A minibinder for a bacterial DUF433 domain-containing protein

The target is a bacterial DUF433 domain-containing protein: MKTKKNSSVISVDPEVLGGTPVFRGTRVPVERLFEYLEGSYSLKEFLDDFPSVKKEQAIKALKNAGKLLVA

The starting design is a 93-residue minibinder: SVEAIAAGIEFMQNFDLGKYMSDKEKEEFKKYAVNNKKFLKKEKKSSIKELDSAIKNASGKDKMRYRLMLIQLKVVYEQVFDIVDKEIRAANQ

The site on the target is mostly helical. It offers hydrophobic side chains, including Phe34, Leu37, Leu43, Ile59, Leu62 and Leu69, among charged ones such as Glu38, Lys55, Lys60 and Lys63. The binder faces it with its first and third helices and a loop.

Every structure and binding outcome here is a computer prediction, with nothing measured. Each mutation is made in the binder, on the best design so far, and the mutant is compared with that design.

Would a mutant with glutamate in place of Lys19 be preferred over the starting design for engaging the target?

Prediction: Yes, it binds far better, and the mutation is carried forward. The binder's Lys19, in a loop, holds a positive charge near the target's Lys60. Glutamate turns that likely repulsion into a salt bridge, which probably explains the gain. Elsewhere, binder Asp16 pairs with target Lys55, while binder Gln79 loses contact with target Ile59.

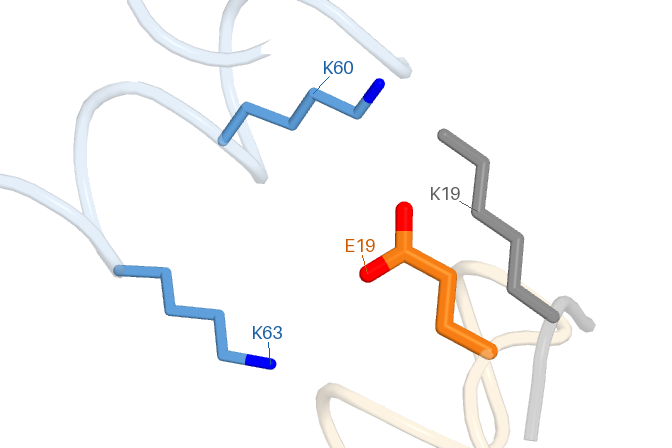
Glutamate (orange) in place of Lys19 (gray), with the target's Lys60 and Lys63 in blue. Each close-up shows one of several predicted models, with close polar atoms joined by dashes; the text goes by what most predictions agree on, which may be fewer bonds.

Would alanine in place of Leu17 count as an affinity-maturing change?

Prediction: No, it erodes affinity. Leu17, on the first helix, rests against the target's Glu56, Ile59 and Lys60. Alanine keeps no lasting contact, presumably because a methyl group cannot fill that space.

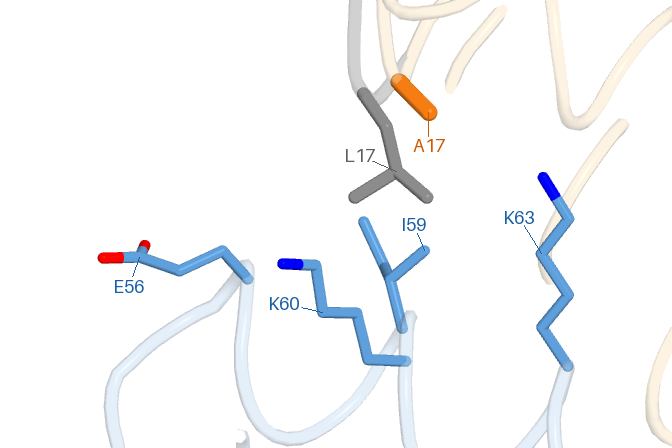
Alanine in place of Leu17, with the target's Glu56, Ile59, Lys60 and Lys63.

Suppose we put aspartate in place of Glu19. Would that be an upgrade for binding?

Prediction: No, a downgrade. The charge is unchanged, yet the salt bridge to the target's Lys60 disappears. Aspartate is one methylene shorter, so reach appears to matter as well as charge.

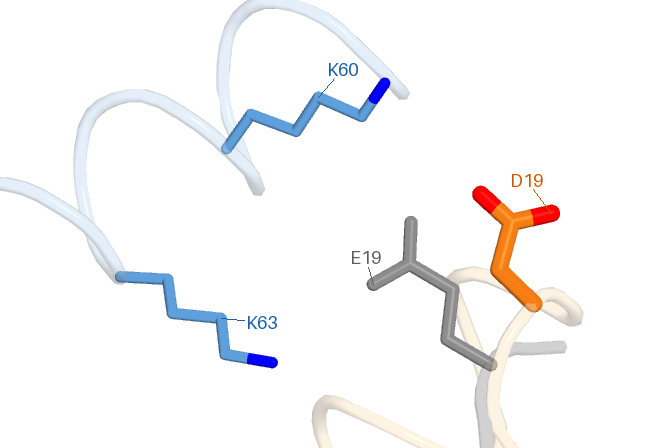
Aspartate in place of Glu19, with the target's Lys60 and Lys63.

Would the target prefer a mutant with glutamate in place of Gln79 over the best design so far?

Prediction: No, the best design so far binds far better. Gln79, on the third helix, hydrogen-bonds to the target's Lys55. Glutamate forms a salt bridge with that lysine and touches target Ile59, but binder Asp16 loses its own bridge to Lys55. The acids may compete, although the contacts alone do not explain so large a loss.

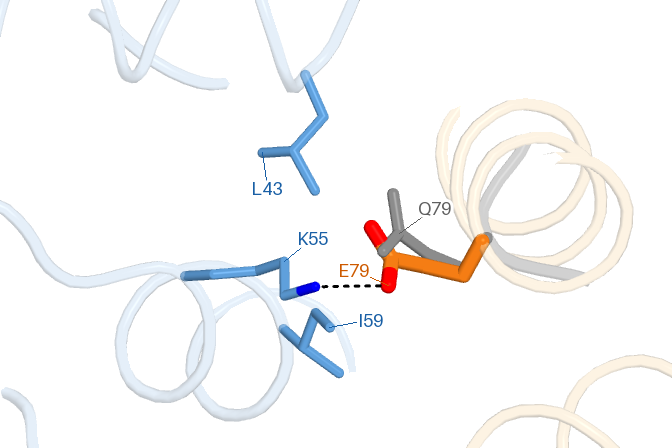
Glutamate in place of Gln79, with the target's Leu43, Lys55 and Ile59.

Does glutamate in place of Gln72 mature affinity?

Prediction: No, it erodes affinity severely. Gln72, on the third helix, hydrogen-bonds to the backbone of the target's Leu62, whereas the mutant cannot be placed reliably on the target. A plausible reason is that an amide can donate a hydrogen bond to a backbone carbonyl and a carboxylate cannot.

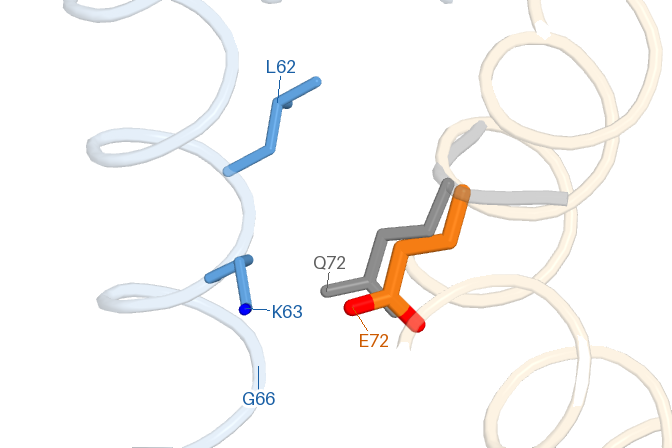
Glutamate in place of Gln72, with the target's Leu62, Lys63 and Gly66.

Suppose the binder carries aspartate in place of Glu78. Is that an upgrade?

Prediction: No, a large downgrade. Glu78 reaches from the third helix to lie against the target's Leu43 and hydrogen-bond to the backbone of Leu43 and Lys44. Backbone NH groups suit a carboxylate but have little freedom to move toward a shorter one. That may be the trouble, though the mutant's binding geometry is uncertain.

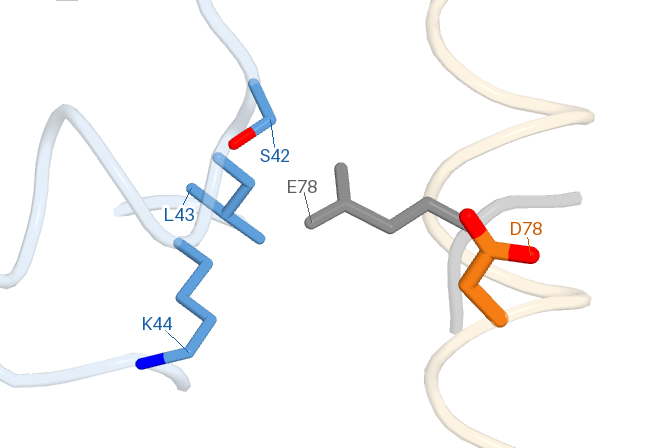
Aspartate in place of Glu78, with the target's Ser42, Leu43 and Lys44.

Would a mutant with leucine in place of Met64 be preferred for engaging the target?

Prediction: No, the two bind about equally, and Met64 stays. Either side chain on the third helix only grazes the target's Leu69, so there seems little to gain or lose.

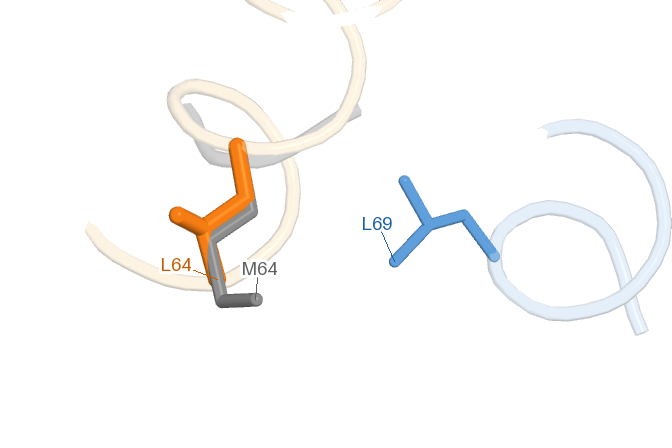
Leucine in place of Met64, with the target's Leu69.

Would tryptophan in place of Tyr20 be an affinity-maturing change?

Prediction: No, affinity falls. Tyr20, in the loop, just brushes the target's Lys63. Tryptophan finds no stable contact, and binder Asn14 loses its hydrogen bond to that lysine. The larger ring may disturb its surroundings.

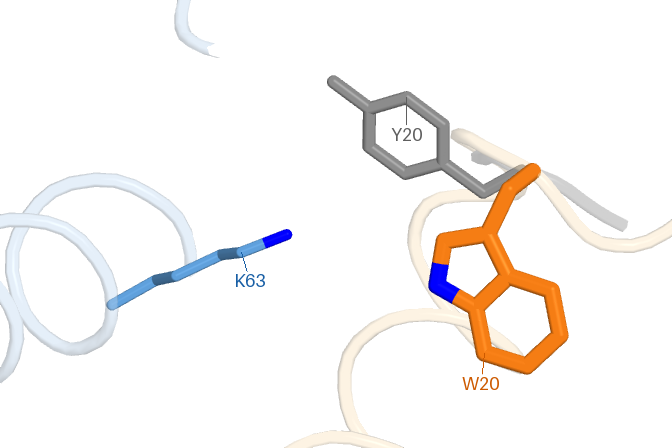
Tryptophan in place of Tyr20, with the target's Lys63.

Suppose we try isoleucine in place of Leu68. Would binding improve?

Prediction: No, it is more of a wash, and Leu68 stays. From the third helix, leucine nestles against the target's Phe34, Ala65 and Leu69. Isoleucine gives up Ala65 but keeps the larger hydrophobic partners, which is apparently enough.

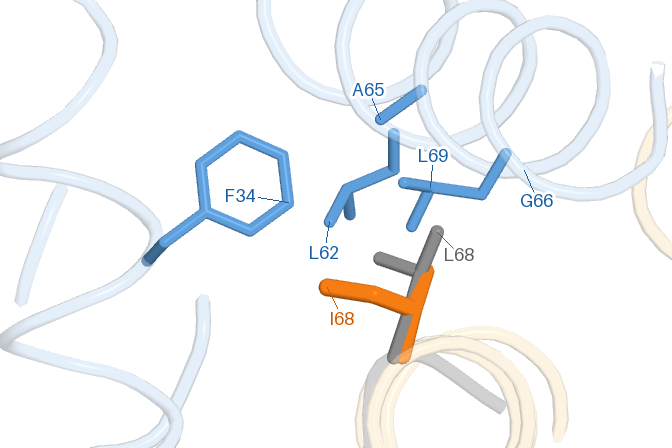
Isoleucine in place of Leu68, with target residues including Phe34, Ala65 and Leu69.

Would a mutant with tryptophan in place of Gln79 be favored over the best design so far?

Prediction: No, the glutamine version binds far better. Glutamine hydrogen-bonds to the target's Lys55, while tryptophan yields no trustworthy arrangement of the complex. Its bulky ring may not fit, but there are no dependable contacts to confirm that.

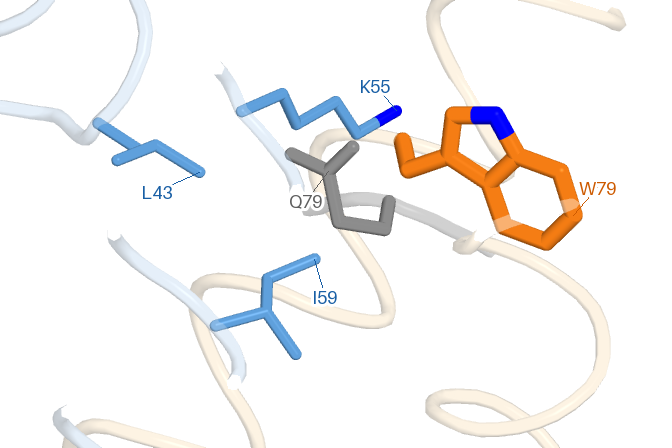
Tryptophan in place of Gln79, with the target's Leu43, Lys55 and Ile59.

Is aspartate in place of Arg65 an affinity-maturing mutation?

Prediction: No, affinity drops sharply. Arg65 only skims the target's Leu69 and Val70. Aspartate makes no persistent contact, and binder Gln79 comes to touch target Ile59. These small shifts do not account for the result. Perhaps reversing the charge, with a residue poorly suited to helices, unsettles the third helix.

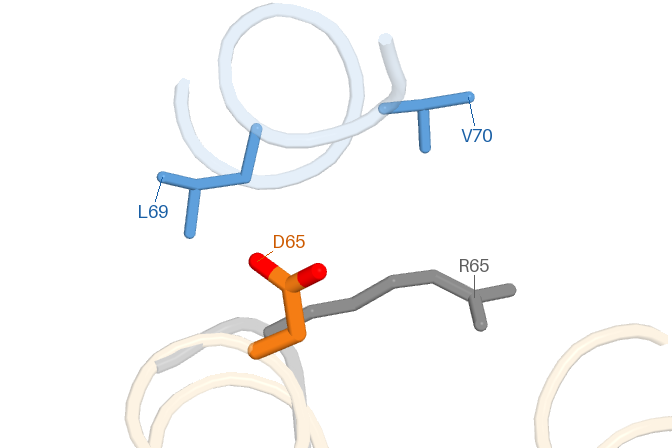
Aspartate in place of Arg65, with the target's Leu69 and Val70.

Suppose we put leucine in place of Asp16. Would that be an upgrade for binding?

Prediction: Yes, an upgrade, and this mutant becomes the best design so far. This position on the first helix trades a salt bridge with the target's Lys55 for hydrophobic contact with its Ile59. Binder Glu19 also gains a salt bridge to target Lys63, and binder Gln79 settles against Lys55. Covering nonpolar surface may be worth more than the old ion pair, though the neighboring adjustments could contribute.

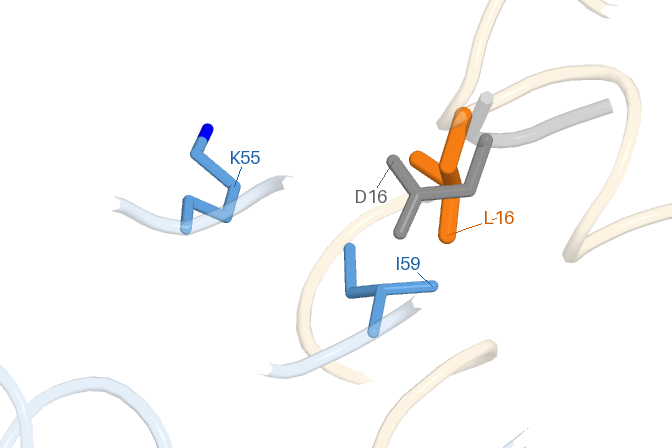
Leucine in place of Asp16, with the target's Lys55 and Ile59.

Would a mutant with phenylalanine in place of Leu17 be preferred over that design?

Prediction: No, the leucine version binds far better. Of leucine's target partners, Glu56, Ile59 and Lys60, phenylalanine retains only Ile59. The binder's Asn14, Leu16 and Glu19 also lose their respective contacts with the target's Lys63, Ile59 and Lys60. The ring seems to fit poorly enough to displace this whole stretch.

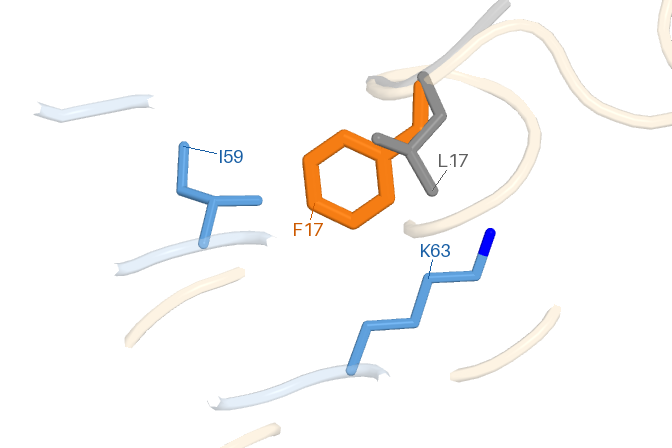
Phenylalanine in place of Leu17, with the old binder overlaid on the new pose and the target's Ile59 and Lys63 drawn.

Would histidine in place of Arg67 mature affinity?

Prediction: No, affinity stays about flat, and Arg67 is kept. Arginine, on the third helix, forms a salt bridge with the target's Glu38, while histidine has no steady partner. That bridge seems to add little, perhaps because water competes for both charges.

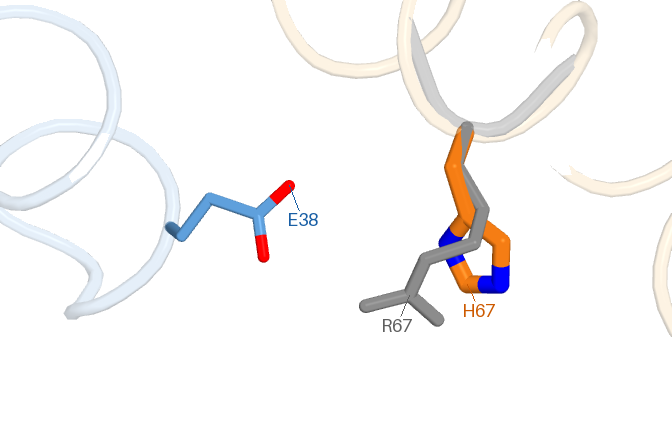
Histidine in place of Arg67, with the target's Glu38.

Suppose the binder has aspartate in place of Leu17. Is that an upgrade?

Prediction: No, a steep downgrade. Aspartate keeps none of leucine's contacts. Binder Gln13 and Asn14 also let go of target Lys63, and binder Leu16 leaves target Ile59. New contacts, from binder Ile71 to target Phe34 and Leu62 and from binder Lys74 to the backbone of target Leu37, do not compensate. Together with alanine and phenylalanine, this suggests that position 17 needs both leucine's nonpolar character and its shape.

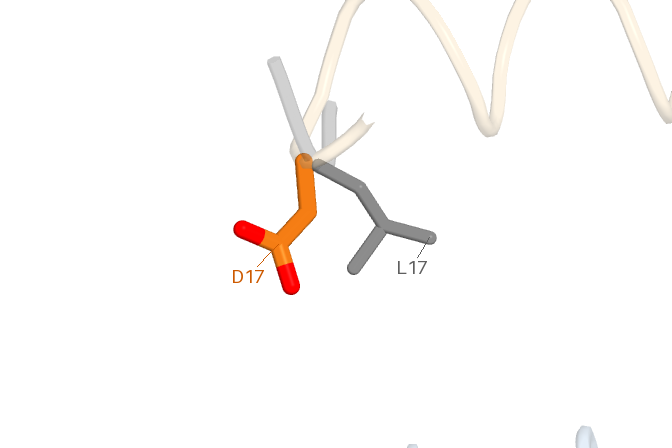
Aspartate in place of Leu17, with the old binder overlaid on the new pose and no target residue near enough to draw.

Would the target prefer a mutant with aspartate in place of Gln79?

Prediction: No, the best design so far binds better. Glutamine now lies against the target's Leu43 and Lys55 and hydrogen-bonds to the lysine. Aspartate forms a salt bridge with Lys55 but loses Leu43, while binder Gln13 picks up target Ile59. Both acids tried here pair with Lys55 and still fare worse, so stripping water from a charge may cost more than the bridge returns.

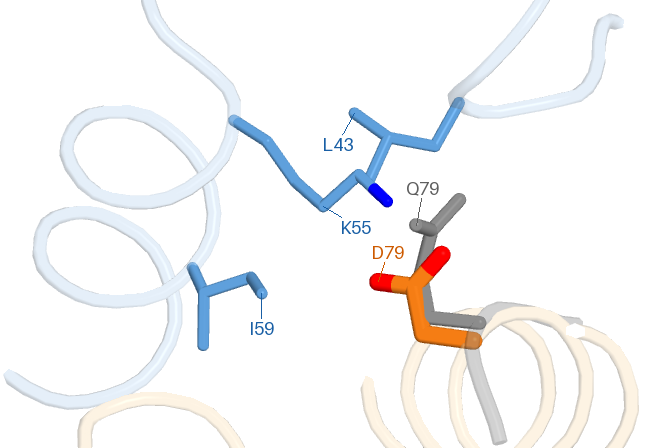
Aspartate in place of Gln79, with the target's Leu43, Lys55 and Ile59.

The best design overall carries glutamate in place of Lys19 and leucine in place of Asp16, and is predicted to bind far better than the start.

Its sequence is: SVEAIAAGIEFMQNFLLGEYMSDKEKEEFKKYAVNNKKFLKKEKKSSIKELDSAIKNASGKDKMRYRLMLIQLKVVYEQVFDIVDKEIRAANQ

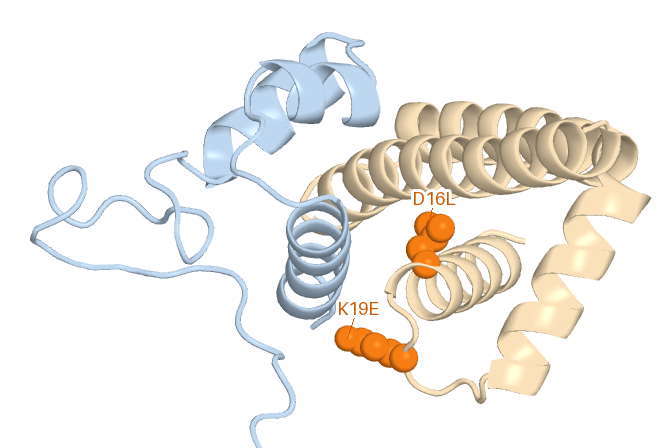
The whole final complex, with the target pale blue, the binder pale orange and the binder's changed side chains, Leu16 and Glu19, as orange spheres.

What, then, does this target want from a binder? On the first helix and loop, the predictions favor leucines at 16 and 17 against the target's Ile59, and an acid at 19 long enough to reach its Lys60 and Lys63. On the third helix, they favor Gln72 and Glu78 for hydrogen bonds to the target's backbone, and a neutral, modestly sized glutamine at 79 beside its Lys55. Binder position 68 accepts leucine or isoleucine. The binder's Ile71 and Val75 add hydrophobic contact around target Leu37, though neither is varied here.

The predictions argue against a positive charge at 19, shorter acids at 19 or 78, acids at 72 or 79, aspartate at 17 or 65, alanine at 17, and bulkier aromatic side chains at 17, 20 or 79. They reward a salt bridge in some places and not in others, so each charge has to be judged alongside the packing and hydrogen bonds it replaces.